YtxJ minibinder: design notes by replacement

Target: bacillithiol system redox-active protein YtxJ from Croceimicrobium (possibly one domain of it), sequence: MNIRTLTDPAQFEEIDQVSEQEFAIIFKHSTRCVISAMAWNRLQRDWDEHLSDLPVYFLDLIKYRTTSDAVSRHYGVDHESPQLILLKEGRVQYQTSHNGINVKDIKELVNG
Starting design, a 72-residue minibinder: GRRVRMARREHRGLLYVLVKDEDGNWMKLAAYPADASESALDFARAQIARMYDADVEESDELPEEVEEALRQ

Structures and outcomes alike were computed: a prediction model's view of the interface decided each verdict, and nothing was measured in an assay.

1. The first design carried three replacements in the starting design, which served as the first parent: H11->Y, S39->R and P63->D. H11, on the binder's first strand, only grazed the target's D78. S39, on the first helix, and P63, in a loop, had no steady contact with the target. With all three in place, the binder was predicted to outperform the parent, so they were carried forward together. Y11 still made only slight contact with D78, while the binder's Y16 lost its side-chain H-bond to the backbone of D78 and moved out of contact with it. The contacts therefore don't explain the gain, and it can't be assigned to any one replacement.

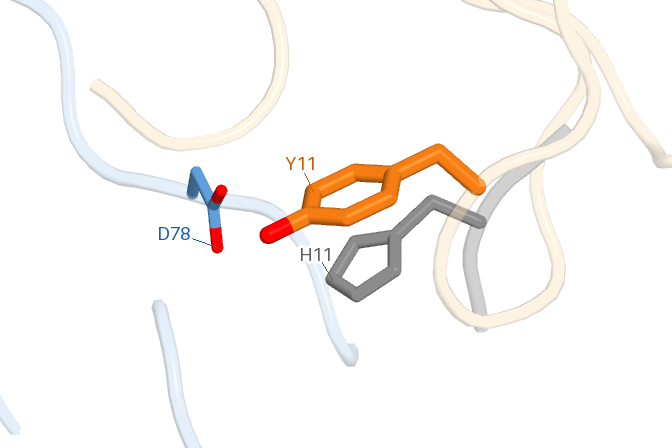
Close-up of H11->Y near the target's D78, with the old side chain in gray, the new one in orange and the target in blue. Each close-up shows one of several predicted models, with close polar atoms joined by dashes; the description keeps to bonds found in a majority of the models.

2. The next design combined L29->N and A31->Y, both on the binder's third strand. In the parent, the backbone of L29 made an H-bond to the target's T96, and A31 paired backbone to backbone with the target's Q95. There was reason to expect much weaker binding from this pair of replacements, and the parent stayed. The model no longer settled on a reliable placement, so no new contacts could be read. Tyrosine is far larger than alanine and may have crowded the strand, but the asparagine could also have contributed.

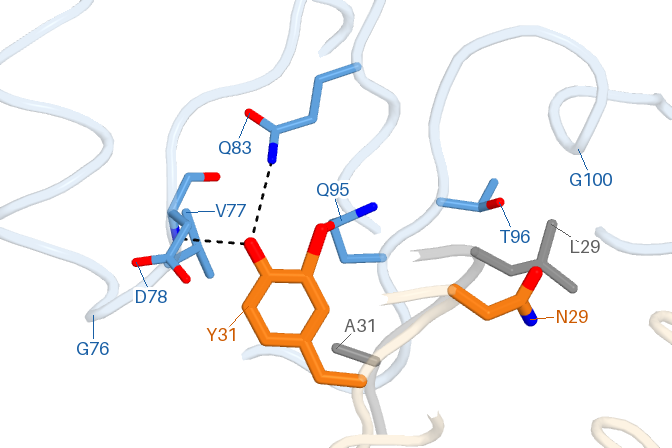
Close-up of A31->Y and L29->N, with the target's G76, V77, D78, Q83, Q95, T96 and G100.

3. A31->H was made alone. As before, the parent's A31 sat on the third strand, joined to the target's Q95 through backbone H-bonding. The replacement was predicted to hurt binding badly, and it was dropped. The binder again had no dependable placement on the target. Because nothing else changed, the predicted loss belongs to this position. Histidine is bulkier and more polar than alanine, and a likely reading is that the strand had little room for it beside the target.

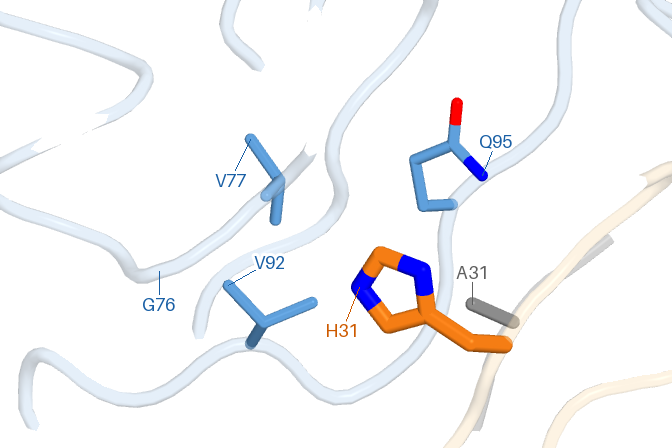
Close-up of A31->H, with the target's G76, V77, V92 and Q95.

4. This design held Y11->F, L14->V and R50->S. In the parent, Y11 grazed the target's D78, and L14, on the second strand, lay against the target's V77 and V92. R50, on the helix, formed a salt bridge with the target's D105, although it also sat near the like-charged K104. In the triple variant, recognition of the target was predicted to be far poorer, and the parent was kept. No trustworthy placement came out of the model. Valine offers less greasy surface than leucine, and serine can't replace arginine's charge; either loss could have mattered, and the design doesn't separate them.

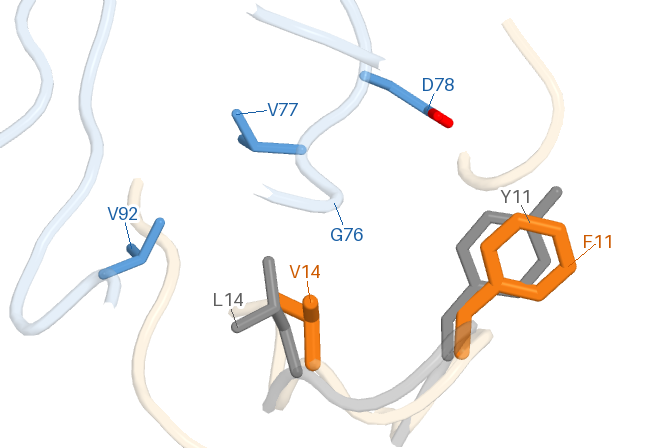
Close-up of L14->V and Y11->F, the variant laid onto the earlier design's pose, with the target's G76, V77, D78 and V92.

5. Here L29->A, A31->V and Q47->E were combined. L29 and A31 made their backbone H-bonds to the target's T96 and Q95. Q47, on the helix, used its side chain to H-bond with the target's Y94 and D105 and with the backbone of G100. Assessed together, these replacements left the binder far behind the parent by prediction, and none was kept. The model moved the binder to a different part of the target: A29 now paired with I35 through the backbone, E47 also touched I35, and V31 brushed S30, C33, L61 and S81. One plausible contributor is that glutamate would have put a negative charge near D105 in the original pose, but the three effects can't be told apart.

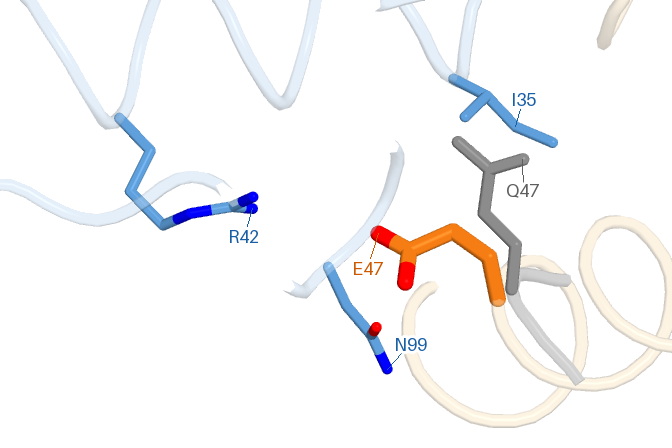
Close-up of Q47->E, the old binder laid onto the new pose, with the target's I35, R42 and N99.

6. F43->E was a single replacement on the helix. The parent's F43 rested against four target residues: Y94, D105, E108 and L109. The change was predicted to make binding much weaker, and F43 stayed. The placement on the target was no longer reliable. Glutamate swaps a large aromatic ring for a negative charge, which would sit poorly near D105 and E108, so the loss is easy to rationalize.

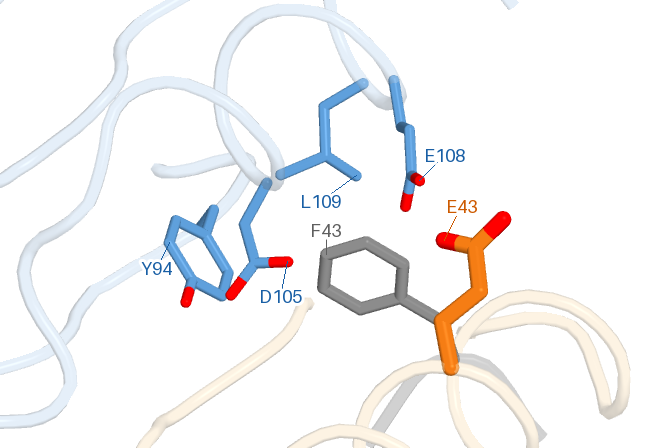
Close-up of F43->E, with the target's Y94, D105, E108 and L109.

7. R12->K and Y32->F came next. R12, in a loop, formed a salt bridge with the target's D78, and Y32, on the third strand, lay against the target's Y94. The pair was predicted to help binding, and both replacements passed into the new parent. Both contacts survived: K12 still paired with D78, and F32 still met Y94. Lysine keeps the positive charge and phenylalanine keeps the aromatic ring, which fits the preserved contacts. The contacts don't show where the gain came from, or which replacement supplied it.

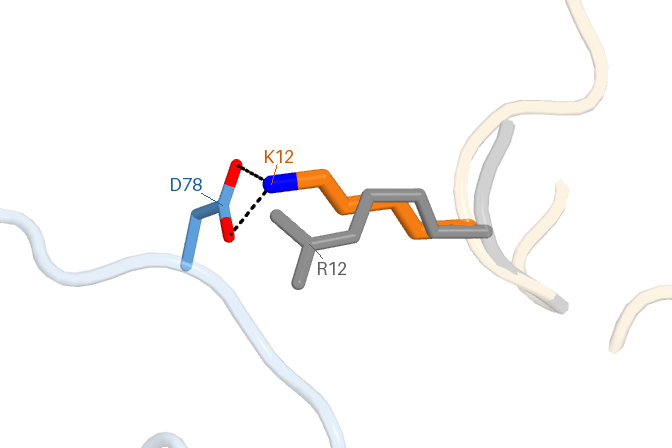
Close-up of R12->K, with the target's D78.

8. This design joined F43->L with R50->S. F43 covered the target's Y94, D105, E108 and L109, while R50 paired with D105 and also lay against K104. In this variant, recognition of the target was predicted to be poorer, though without the collapse seen in several earlier designs, and the parent stayed. L43 kept E108 and L109 but no longer reached Y94 or D105. S50 had no steady contact, and the binder's Q47 lost its H-bond to Y94. A smaller side chain at 43 and a missing charge at 50 both fit the result, and their shares are unknown.

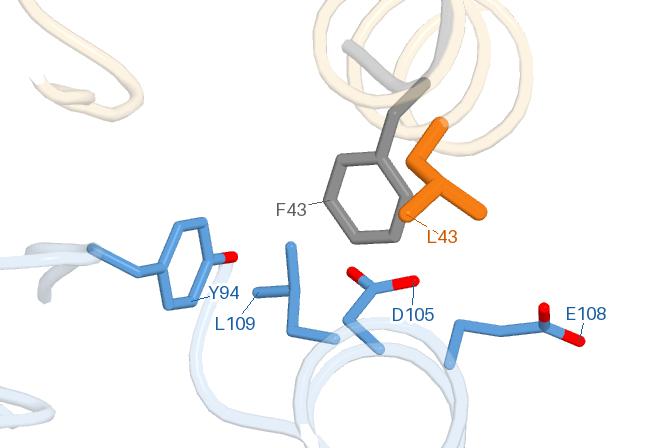
Close-up of F43->L, with the target's Y94, D105, E108 and L109.

9. L29->F, A30->D and D53->G were tried together. L29 held its backbone H-bond to the target's T96, and its neighbor A30 lightly touched the target's Y94, Q95 and T96. D53, in a loop, had no steady contact. The binder was predicted to fall far short of the parent, which was retained. The model gave no dependable pose. Placing a charged aspartate where a small, neutral alanine had sat close to the target is a possible cause, but the larger side chain at 29 can't be excluded.

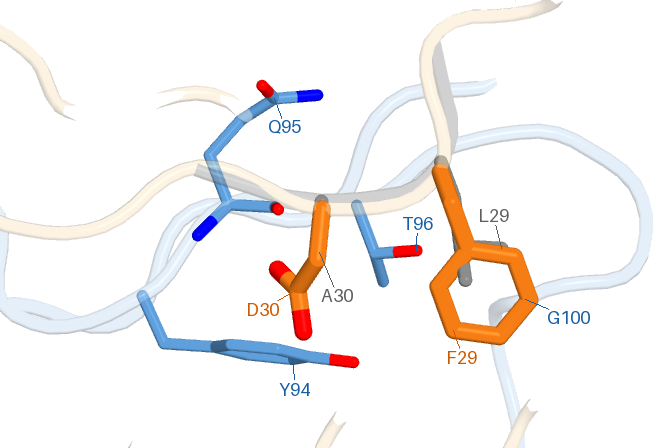
Close-up of L29->F and A30->D, the variant laid onto the earlier design's pose, with the target's Y94, Q95, T96 and G100.

10. P33->A stood alone. P33, near the end of the third strand, rested against the target's Q93. There was reason to expect far weaker binding with alanine here, so the proline was kept. A33 actually formed a backbone-to-backbone H-bond with Q93, a contact the proline had not made. Alanine does offer a smaller side chain to Q93, but the contacts alone don't account for so large a predicted drop.

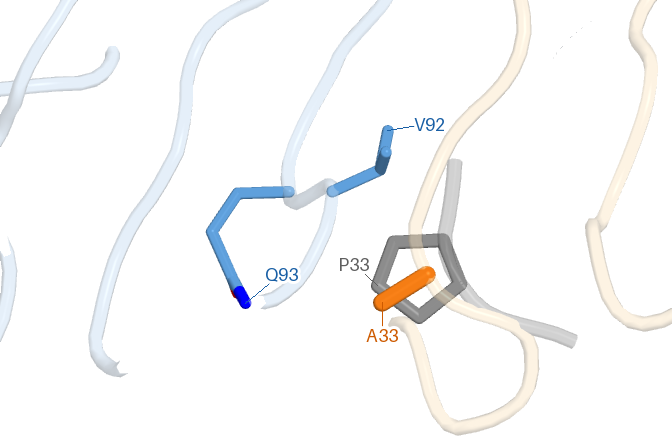
Close-up of P33->A, with the target's V92 and Q93.

11. K28->V and F43->Y were paired. K28, on the third strand, formed a salt bridge with the target's E80, and F43 filled its place against Y94, D105, E108 and L109. The two replacements were predicted to hurt binding severely, and the parent stood. The placement could not be trusted, so no new contacts were assigned. Valine can't pair with E80, and tyrosine adds a polar hydroxyl to the ring at 43. Either could be responsible.

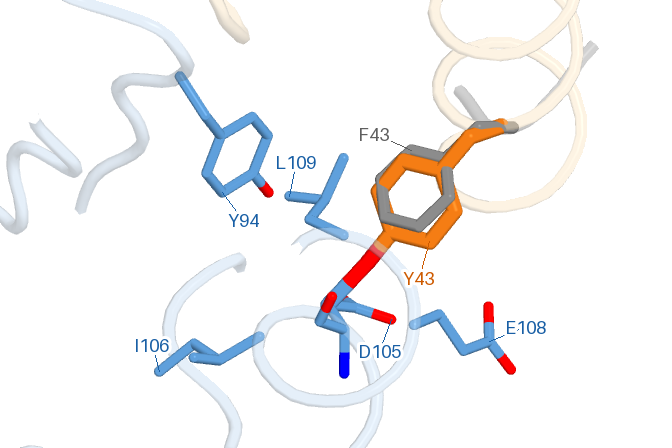
Close-up of F43->Y, with the target's Y94, D105, I106, E108 and L109.

12. A31->V and F32->M altered neighboring positions on the third strand. A31 paired through its backbone with the target's Q95, and F32 lay against the target's Y94. In the double variant, recognition of the target was predicted to be much poorer, and neither replacement was kept. The model again found no reliable pose. Valine is bulkier than alanine, and methionine lacks the aromatic ring that faced Y94, so the blame may be shared.

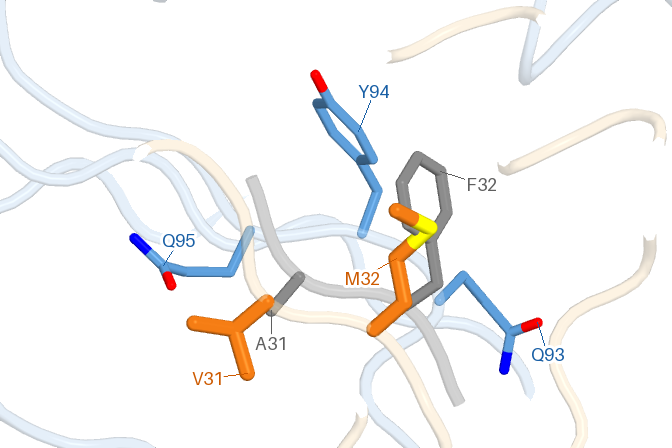
Close-up of A31->V and F32->M, with the target's Q93, Y94 and Q95.

13. K12->I, F32->Y and Q47->M were combined. K12 held its salt bridge with the target's D78, F32 met Y94, and Q47 H-bonded to Y94, D105 and the backbone of G100. The binder was predicted to do far worse than the parent, which was kept. No dependable placement remained. Tyrosine had already been accommodated at 32 in earlier parents, so suspicion falls more on the other two: isoleucine can't pair with D78, and methionine can't replace glutamine's H-bonds.

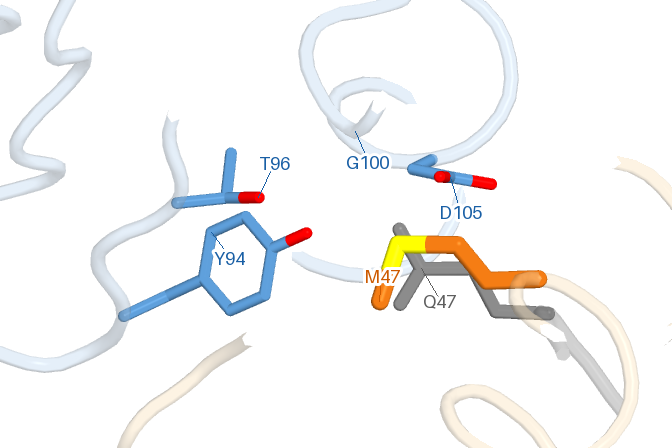
Close-up of Q47->M, with the target's Y94, T96, G100 and D105.

14. Y11->H restored the original histidine while P33->L changed the third strand. Y11 grazed the target's D78, and P33 rested on Q93. Much weaker binding was to be expected from the pair, and the parent remained. Yet some contacts increased: H11 H-bonded to D78, Y16 regained its side-chain H-bond to that residue's backbone, and K28 added a salt bridge with D78. L33, meanwhile, left Q93 for R91 and V92. That shift is a possible cause, but the extra contacts leave the size of the loss unexplained.

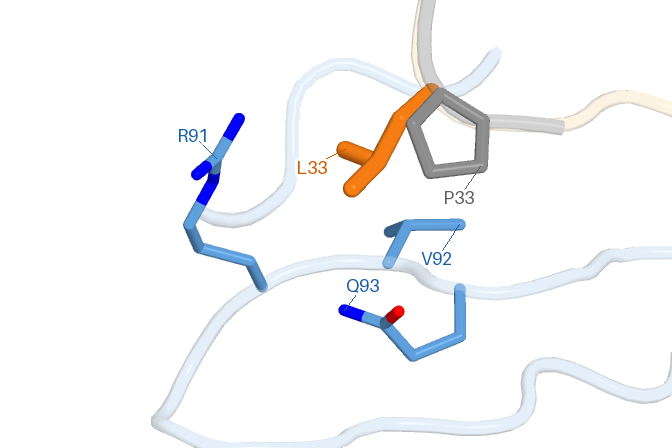
Close-up of P33->L, with the target's R91, V92 and Q93.

15. R5->L replaced a charged residue on the first strand that had no steady contact with the target. The change was predicted to be neutral for binding, and R5 was retained. L5 had no steady contact either, which is consistent with a position away from the interface.

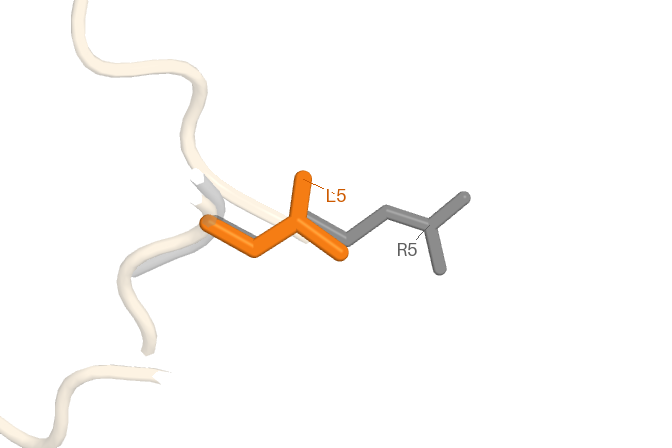
Close-up of R5->L, with no target residue close enough to be drawn.

16. S37->G was a single replacement in the loop between the third strand and the helix. S37 had no steady contact with the target. In this variant, recognition of the target was predicted to be better, and G37 entered the parent. Glycine made no steady contact either, so the gain must be indirect if it is real, and the contacts don't reveal how it arose.

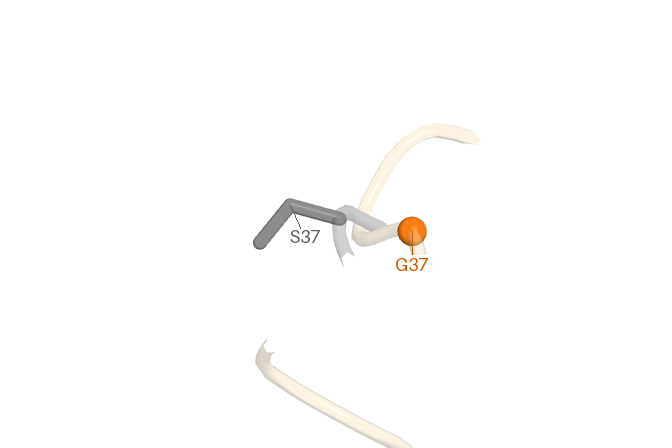
Close-up of S37->G, with no target residue close enough to be drawn.

17. K12->E and L29->N were made together. K12 formed the salt bridge with the target's D78, and the backbone of L29 held T96. The binder was predicted to underperform the parent by a wide margin, and both replacements were dropped. N29 kept the backbone H-bond to T96, and K28 gained a salt bridge with D78, but E12 now sat near D78 with the same charge, and R50 no longer lay against K104. Repulsion at D78 is a likely contributor, though the asparagine may also have cost something.

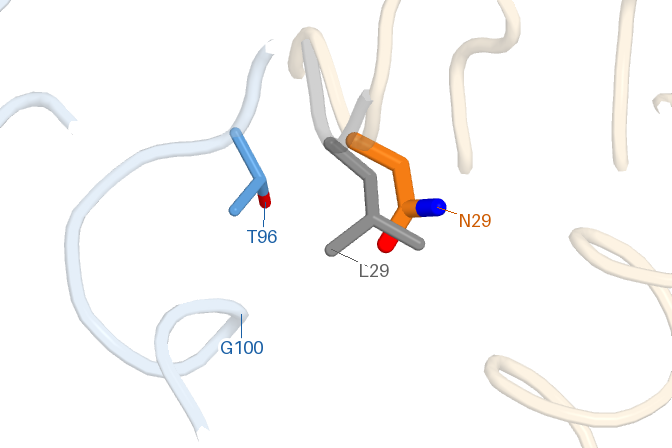
Close-up of L29->N, with the target's T96 and G100.

18. L14->I tested the second strand alone. L14 lay against the target's V77 and V92. There was reason to expect far weaker binding with isoleucine, and the leucine stayed. I14 lost both valines and only skimmed G76. K12 also lost its salt bridge with D78, while K28 gained one and A31 came to rest against Q95. Isoleucine is as greasy as leucine but differently shaped, so fit, rather than polarity, probably mattered.

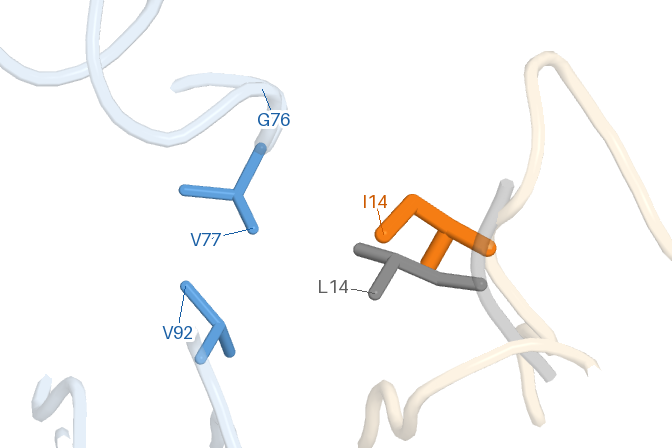
Close-up of L14->I, with the target's G76, V77 and V92.

The best design overall was the one that added S37->G. It differed from the start by H11->Y, R12->K, Y32->F, S37->G, S39->R and P63->D, and was predicted to bind far better than the starting design.

Final design: GRRVRMARREYKGLLYVLVKDEDGNWMKLAAFPADAGERALDFARAQIARMYDADVEESDELDEEVEEALRQ

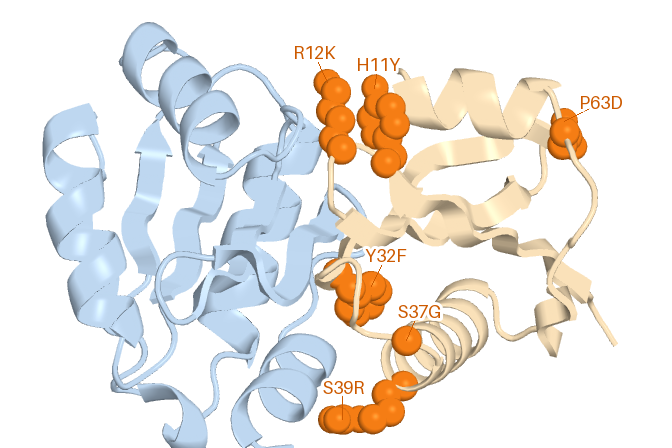
The whole final complex, with the target in pale blue, the binder in pale orange and the side chains that differ from the start as orange spheres.

What this target wants from a binder

The predictions favor a third strand that pairs with the target's Y94 to T96 stretch and a helix that covers Y94, D105, E108 and L109. At 31 they favor a small alanine: histidine failed alone, and designs with valine or tyrosine also failed, though in company. At 33 they favor proline, since alanine alone was costly and leucine did no better in a pair. Position 32 suits an aromatic residue facing Y94. Leucine is the safe choice at 29, where every replacement sat in a failing combination.

At 14, leucine is favored against V77 and V92; isoleucine failed alone, and valine in a group. At 43, a large, greasy aromatic is favored. Glutamate failed alone, while leucine and tyrosine lost ground alongside other changes.

Charge should complement the target's acidic residues: a positive residue at 12 for D78, lysine at 28 for E80 and arginine at 50 for D105. Glutamine at 47 is favored for its H-bonds. The evidence at 12, 28, 47 and 50 comes only from combined replacements, so it is weaker. The predictions advise against negative charge near D78, D105 and E108, and against bulk at 31. Positions away from the interface, such as 37, can still shift the prediction, for reasons the contacts don't show.